# Side-chain replacements in a minibinder against a bacterial DUF177 domain-containing protein

Target, DUF177 domain-containing protein: MKLLSPYLIKFSGLREGMHIYNYELGNKFFKNFDYYDFLDAKLFAKLELEKQSTLLNLKFTFYGEIEVQCDVSMENFTLDMKTDHSVVVKFKDDIISTDDKVIFLPAASHSIDVSHLIYESIILAVPQKKVHPGIENGSLKSDIVKKLEALKPKKNFKEKTDPRWDKLKDLL

Starting binder: MEEMKRLIITIQILMSAGRFSDEKKEKLKDLLRKAFRVSFNARYMKDKEKAERIAKKAADEFMDELIEILESN

The predicted pose of the binder on its target:
């Protein structure tokens, strides 16, 4: 992942208190995450970073529009997006947690790349159905199977031994 | 880390499908949230070998959860 500079916040040089960052998120941003479901994106993120003595409080606010393709009719249409996400950054080495309200950085950290938090928050906020009201999904299964086939490991015949992959396809 | 990346992309593809009940979609979203967080934390771990082992174990466990979600009615 190679998103640089404006998403990398060097917080150790910041005074304690509030700092505000604004981001414009277009197609290039999502392409850098290998996410291609948006035909067009005009999204904005506001980050309110509060630096305290032993932690950071991050509050993200997101708004804007995405253009997507209807899964049934193949028509393009625009969806409005508005969501927020808050997370506390704590400094402790080698902690893994699934709690989405907290992240842990190494104790000696001086910077944070917020692009991953921005990306993940937006992806989790995308409406689950991208269809016009009243339209049924007709041929979506074959498209899903194609995408799943593209994800398979490529280089080694013997690395295709995970039976759960085949079971996943059966459950579609 | 490749296993977790593949899992995350798989869940994202499934969430975009529109074929699942609202309950199942919420379970998929919750699983994706956990996978994103493990992936984030593992990226920042100092001990990279430990990060790889934990992410690989988590991806394996989350794959089982994914199957359970899809099997539920």
């Amino acid at each position: 992942m190679k998103l640089l500079s404006p998403y990398l916040i060097k917080f150790s040089g910041l005074r304690e208190g509030m700092h505000i960052y604004n981001y414009e998120l277009g197609n290039k941003f999502f392409k850098n995450f290998d996410y291609y479901d948006f035909l067009d994106a005009k999204l904005f993120a506001k980050l309110e970073l509060e630096k305290q003595s032993t932690l950071l409080n991050l509050k993200f606010t997101f708004y804007g529009e995405i253009e997507v393709q209807c899964d049934v009719s193949m028509e393009n249409f625009t969806l409005d997006m508005k969501t927020d996400h808050s997370v506390v950054v704590k400094f402790k080495d080698d902690i893994i947690s699934t709690d989405d309200k907290v992240i842990f950085l190494p104790a000696a950290s001086h910077s944070i790349d917020v692009s991953h938090l921005i990306y993940e928050s937006i992806i989790l906020a995308v409406p689950q159905k991208k269809v016009h009201p009243g339209i049924e999904n007709g041929s979506l299964k074959s498209d899903i199977v194609k995408k799943l086939e593209a994800l398979k490991p490529k280089k080694n015949f013997k690395e295709k031994t995970d039976p759960r992959w085949d079971k996943l396809k059966d459950l579609l | 880390m490749e296993e977790m990346k593949r899992l995350i992309i798989t869940i994202q593809i499934l969430m975009s499908a529109g074929r699942f009940s609202d309950e199942k979609k919420e379970k998929l979203k919750d699983l994706l949230r956990k996978a994103f967080r493990v992936s984030f934390n593992a990226r920042y771990m100092k001990d990279k070998e430990k990060a790889e082992r934990i992410a690989k174990k988590a991806a394996d466990e989350f794959m089982d959860e994914l199957i359970e979600i899809l099997e539920s009615n």

All structures and outcomes below are computational predictions, and none has been tested experimentally.

## 1. Candidate I9T, M15K, R33K

The I9T, M15K, R33K variant shows no predicted gain or loss in binding, so the starting design remains the incumbent. On binder helix 1, Thr9 keeps the contact with target Leu151, while Lys15 loses the one methionine makes with target Gln128. On helix 2, Lys33 still lies against target Leu124 but gives up the salt bridge to target Asp100, which appears dispensable here.

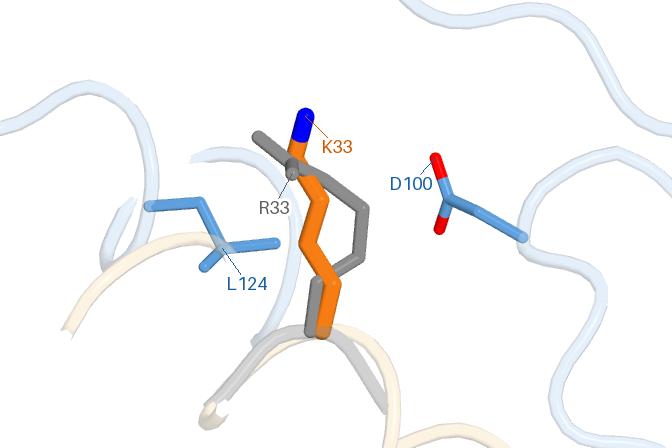
R33K beside target Asp100 and Leu124, with the old side chain gray, the new one orange and target residues blue. Throughout, dashed lines are the polar contacts of just the one model drawn; the text follows the consensus of the predictions, so the two can differ.

## 2. Candidate L32F, R33Q, D47Y

Introducing L32F, R33Q and D47Y is expected to lower binding. On binder helix 2, Phe32 spreads from target Leu124 onto Glu120 and Ile123, while binder Phe36 loses its hold on Ile123 and Leu124, suggesting that the rings compete for one surface. Neutral Gln33 trades the salt bridge with target Asp100 for a hydrogen bond to the target's Thr98 backbone. The binder's loop residue Tyr47 finds no stable partner.

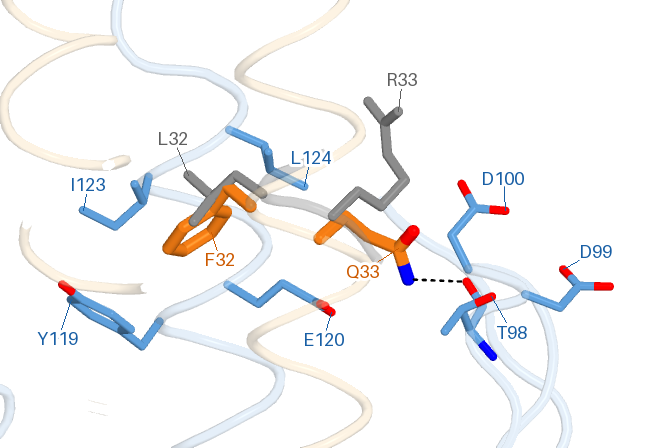
R33Q and L32F near target Thr98, Asp100, Glu120, Ile123 and Leu124.

## 3. Candidate F40H, M45I, D47E

Relative to the incumbent, F40H, M45I and D47E give a poorer predicted binder. Phe40 on binder helix 2 spans target Ile103, His116 and Leu117, whereas His40 reaches only Ile103. A smaller, more polar ring plausibly suits this largely hydrophobic patch less well. Binder Tyr44 also loses its hydrogen bond to the target's Asp113 backbone. In the binder loop, Ile45 retains methionine's partners and Glu47 makes no lasting contact.

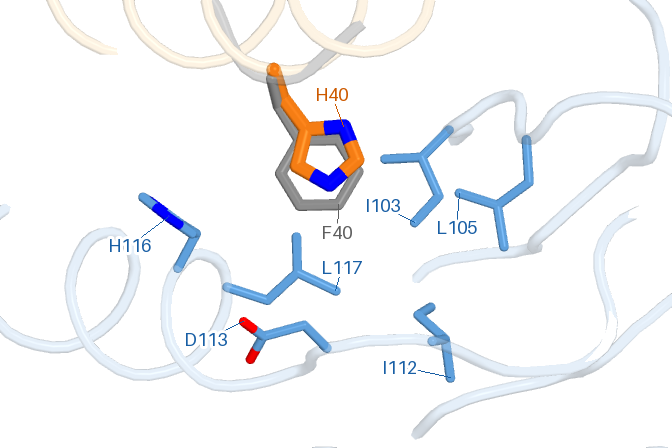
F40H among target Ile103, His116 and Leu117.

## 4. Candidate T10Y, R19E

The T10Y, R19E variant is predicted to bind about as well as the incumbent and is not retained. On binder helix 1, Tyr10 extends from target Leu148 to Leu151 and Trp165. The charge reversal at binder loop position 19 shifts its contact from target Leu140 to Val131. Binder Ile67 meanwhile loses target Leu171, so gains and losses may cancel.

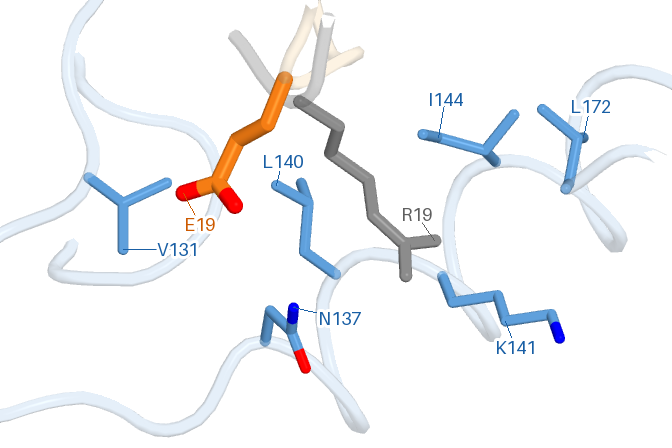
R19E near target Val131, Leu140 and Lys141.

## 5. Candidate K29E, R33K

Applied together, K29E and R33K are predicted to be detrimental to binding. Lys29 on binder helix 2 rests on target Leu124 and donates a hydrogen bond to its backbone. Glu29, shorter and negatively charged, only grazes it. Binder Lys33 preserves the salt bridge to target Asp100 this time and is tolerated in candidate 1, so suspicion falls on position 29, although K29E is not tested alone.

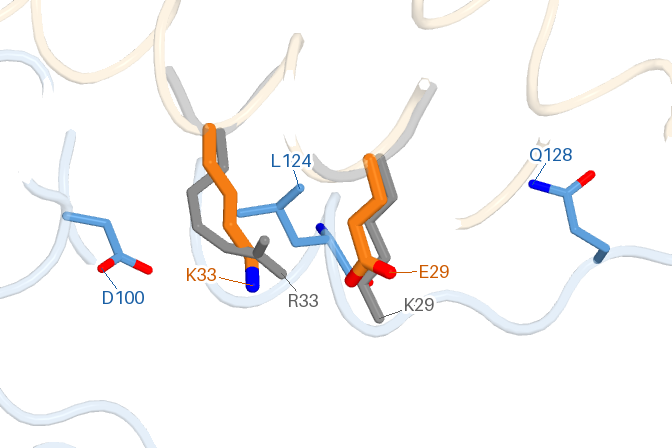
R33K and K29E beside target Asp100, Leu124 and Gln128.

## 6. Candidate A17E, R37Y

The A17E, R37Y variant is dropped, with weaker predicted binding. Arg37 on binder helix 2 hydrogen-bonds to the target backbone at Asp99, Asp100 and Val102. Tyr37 keeps the bonds to Asp99 and Val102 and adds target Ser97, but removes a positive charge beside an acidic loop, which may matter more. Binder Lys34 and Val38 also lose their contacts with that loop. On helix 1, Glu17 touches target Ile144, as alanine does.

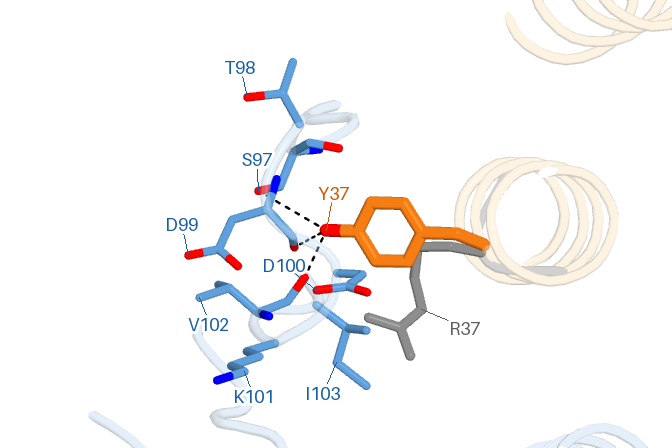
R37Y against the target segment from Ser97 to Ile103.

## 7. Candidate F36M, R43Q

Introducing F36M and R43Q is expected to lower binding sharply. Phe36 on binder helix 2 covers Tyr119, Glu120, Ile123 and Leu124 of a target helix, while Met36 keeps only Glu120 and Ile123. A flexible chain probably cannot fill the space of a broad ring. Further along the binder helix, Gln43 loses arginine's hydrogen bond to target His116, and the two effects cannot be separated.

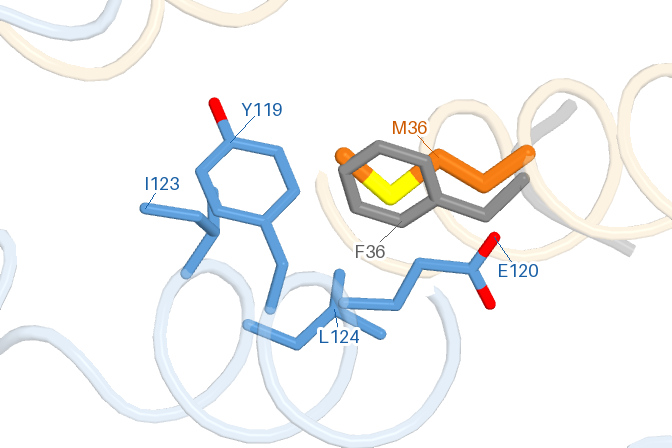
F36M facing target Tyr119, Glu120, Ile123 and Leu124.

## 8. Candidate K34L, N41Y, L70V

With K34L, N41Y and L70V, the binder is computed to be equivalent to the incumbent, which stays. On binder helix 2, Tyr41 keeps asparagine's contacts with target Ile96 and Ser97 and reaches target Phe104, but binder Arg37 loses some packing nearby, perhaps offsetting this. Leu34 touches target Thr98 as lysine does. On helix 3, Val70 meets target Leu168 instead of Leu171.

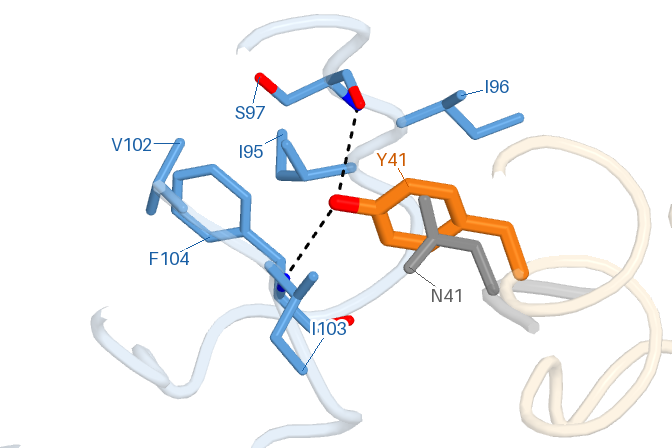
N41Y near target Ile96, Ser97 and Phe104.

## 9. Candidate L32I, M45H

The L32I, M45H variant is predicted to bind the target worse. On binder helix 2, Ile32 nearly loses target Leu124, and neighboring Phe36 loses target Tyr119 and Ile123. As in candidate 2, reshaping position 32 may unsettle that ring. In the binder loop, His45 keeps target Asp94 and Ile96 and adds a hydrogen bond to Asp94, without rescuing the candidate.

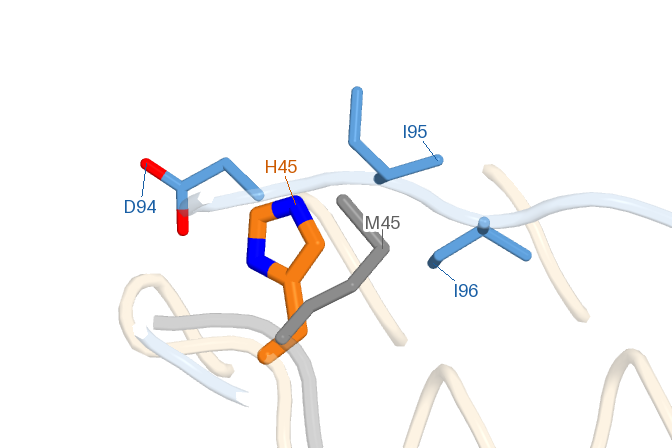
M45H beside target Asp94, Ile95 and Ile96.

## 10. Candidate A17K, N41M

Applied to this binder, A17K and N41M are predicted to benefit binding, and the candidate becomes the incumbent. On binder helix 1, Lys17 keeps target Ile144 and reaches far enough to form a salt bridge with target Asp71. On helix 2, Met41 gives up a hydrogen bond to the target's Ser97 backbone but lies across Ile96, Ser97, Ile103 and Phe104. A pliable nonpolar chain seems well suited to this surface, though either replacement could account for the gain.

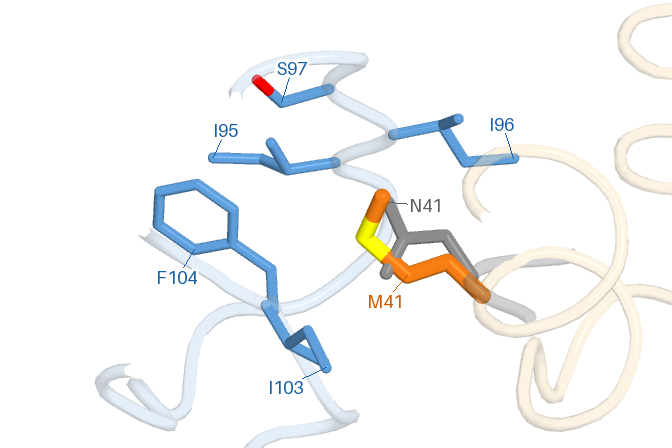
N41M among target Ile96, Ser97, Ile103 and Phe104.

## 11. Candidate F20P, I67F

The F20P, I67F variant brings no predicted gain or loss over the new incumbent and is set aside. Phe20 in a binder loop only brushes target Leu172, so Pro20 has little contact to lose. On helix 3, Phe67 adds target Leu168 to isoleucine's contacts with Arg164 and Lys167. This site seems to accept extra bulk without rewarding it.

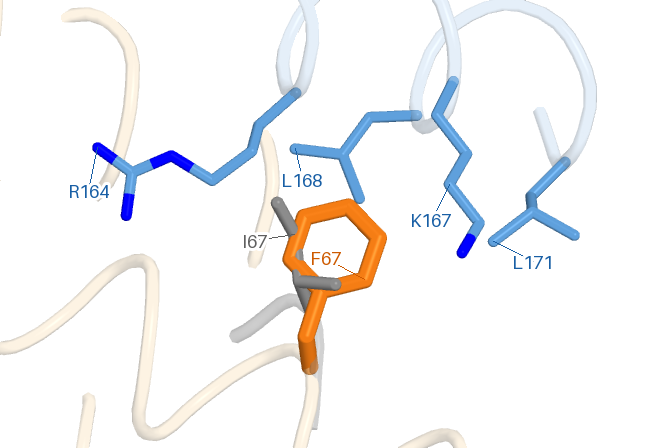
I67F near target Arg164, Lys167, Leu168 and Leu171.

## 12. Candidate K29G, R37Y, E71K

Introducing K29G, R37Y and E71K is expected to lower binding. Binder Gly29 has no side chain to lay on target Leu124. Binder Tyr37 now hydrogen-bonds to target His85 in place of the Asp99 and Val102 backbone. On helix 3, Lys71 turns a salt bridge with target Lys167 into a close approach of like charges. Each is a plausible cost.

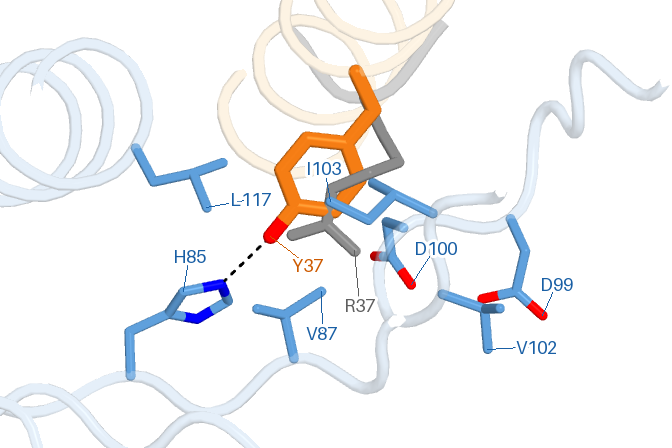
R37Y near target His85, Val87, Asp100 and Ile103.

## 13. Candidate R33Y, K50Y, F62S

Relative to the incumbent, R33Y, K50Y and F62S make a far poorer predicted binder. Binder Tyr33 keeps target Asp100 and Leu124, and its hydrogen bond moves from the target's Thr98 backbone to that of Asp100. On helix 3, Tyr50 largely loses target Asp94, and Phe62 has almost no target contact for serine to lose. These modest changes do not explain so large a drop. Removing positive charges near target aspartates, or weakening the binder's own core at position 62, may contribute.

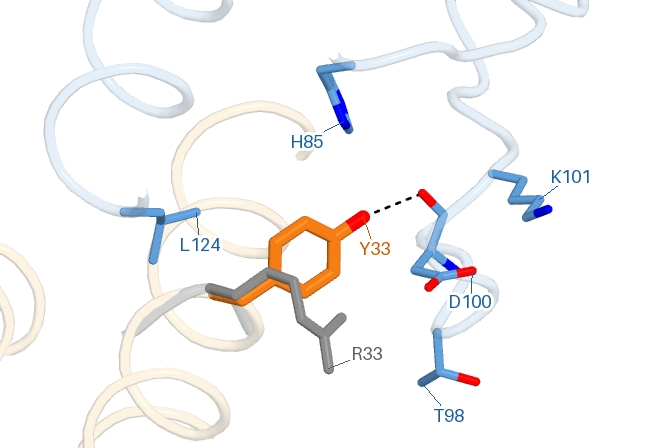
R33Y beside target Thr98, Asp100 and Leu124.

## 14. Candidate K25W, K29R, L70V

The K25W, K29R, L70V variant is predicted to bind the target better and becomes the incumbent. On binder helix 2, Trp25 exchanges a hydrogen bond to the target's Lys129 backbone for packing across Pro127 and Gln128; proline is a common partner for aromatic rings. Arg29 stays on target Leu124 without lysine's hydrogen bond, suggesting that length and charge matter more than that bond. Binder Val70 keeps target Leu171. Binder Lys17 leaves target Asp71 for the Leu171 backbone, so its salt bridge appears inessential. No replacement can be credited individually.

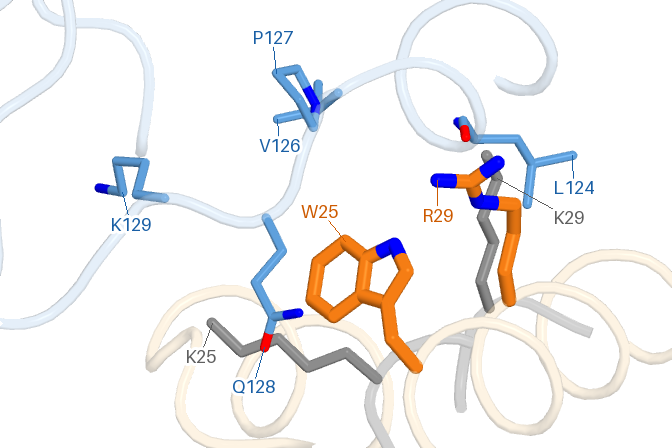
K25W and K29R near target Leu124, Pro127, Gln128 and Lys129.

## 15. Candidate R6Y, F36M, R37M

Applied to the incumbent, R6Y, F36M and R37M are predicted to be strongly detrimental to binding. Binder Met36 retains only target Glu120. Met37 stays on target Ile103, but its nonpolar side chain cannot reproduce arginine's salt bridge to Asp100 or its hydrogen bonds to the target backbone. On binder helix 1, Tyr6 keeps target Trp165 and trades Leu151 and Pro153 for Leu148, Lys152 and Phe157. The large loss echoes candidate 7, which also carries F36M.

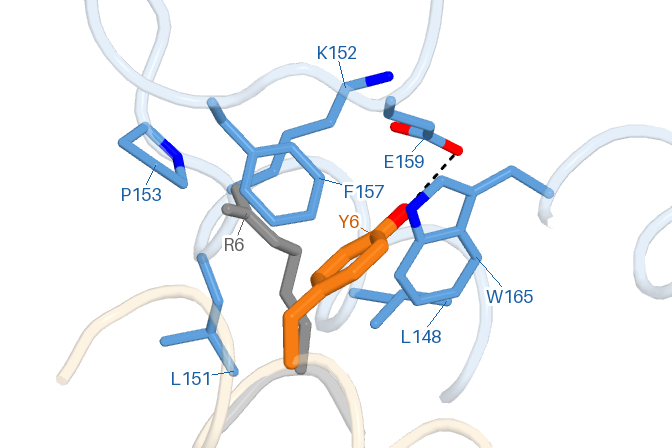
R6Y among target Leu148, Lys152, Phe157 and Trp165.

## 16. Candidate F20Y, D60S

The F20Y, D60S variant offers no predicted gain or loss, and the incumbent stands. In the binder loop, Tyr20 keeps a backbone hydrogen bond to target Gln128 and also packs against it. On helix 3, Ser60 replaces a salt bridge to target Arg164 with a hydrogen bond but removes a negative charge near target Asp162, plausibly an even exchange.

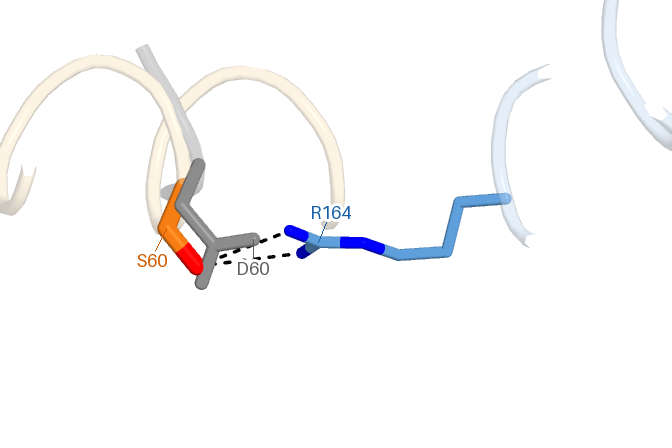
D60S beside target Arg164.

## Final design and what the predictions favor

The best design is candidate 14, carrying A17K, K25W, K29R, N41M and L70V. Its modelled interface is high in confidence, and its predicted binding is far better than that of the starting design.

Final binder: MEEMKRLIITIQILMSKGRFSDEKWEKLRDLLRKAFRVSFMARYMKDKEKAERIAKKAADEFMDELIEIVESN

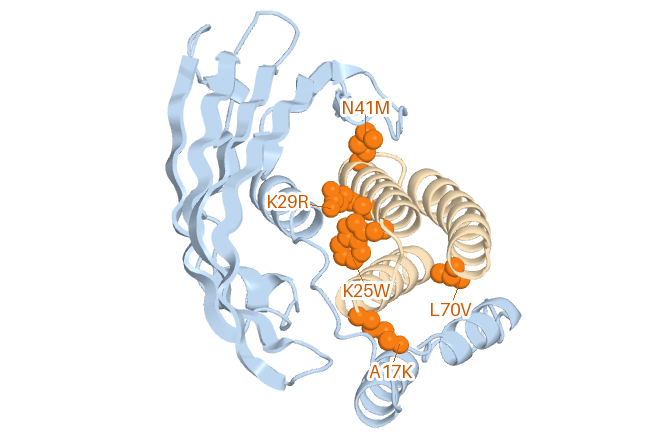
The final complex, with the target pale blue, the binder pale orange and side chains that differ from the start as orange spheres.

Because every candidate combines replacements, preferences at single positions are inferences. Binder helix 2 appears to carry the interface. The predictions favor phenylalanine at 36, over target Tyr119 to Leu124, and at 40, over target Ile103, His116 and Leu117, with leucine at 32 alongside. They favor arginine at 37, facing the target's acidic loop at Asp99 and Asp100, and a long, positive side chain at 29, on target Leu124. Methionine at 41, tryptophan at 25 and lysine at 17 each accompany a predicted gain.

Binder helices 1 and 3 cover the target's C-terminal helices and seem more tolerant, accepting changes at 9, 10, 60, 67 and 70, as do loop positions 19 and 20. The predictions argue against methionine at 36, histidine at 40, tyrosine or methionine at 37, glutamate or glycine at 29, and reshaping Leu32. Extra contacts alone do not ensure a predicted gain, particularly when they disturb the binder's Phe36 or Arg37.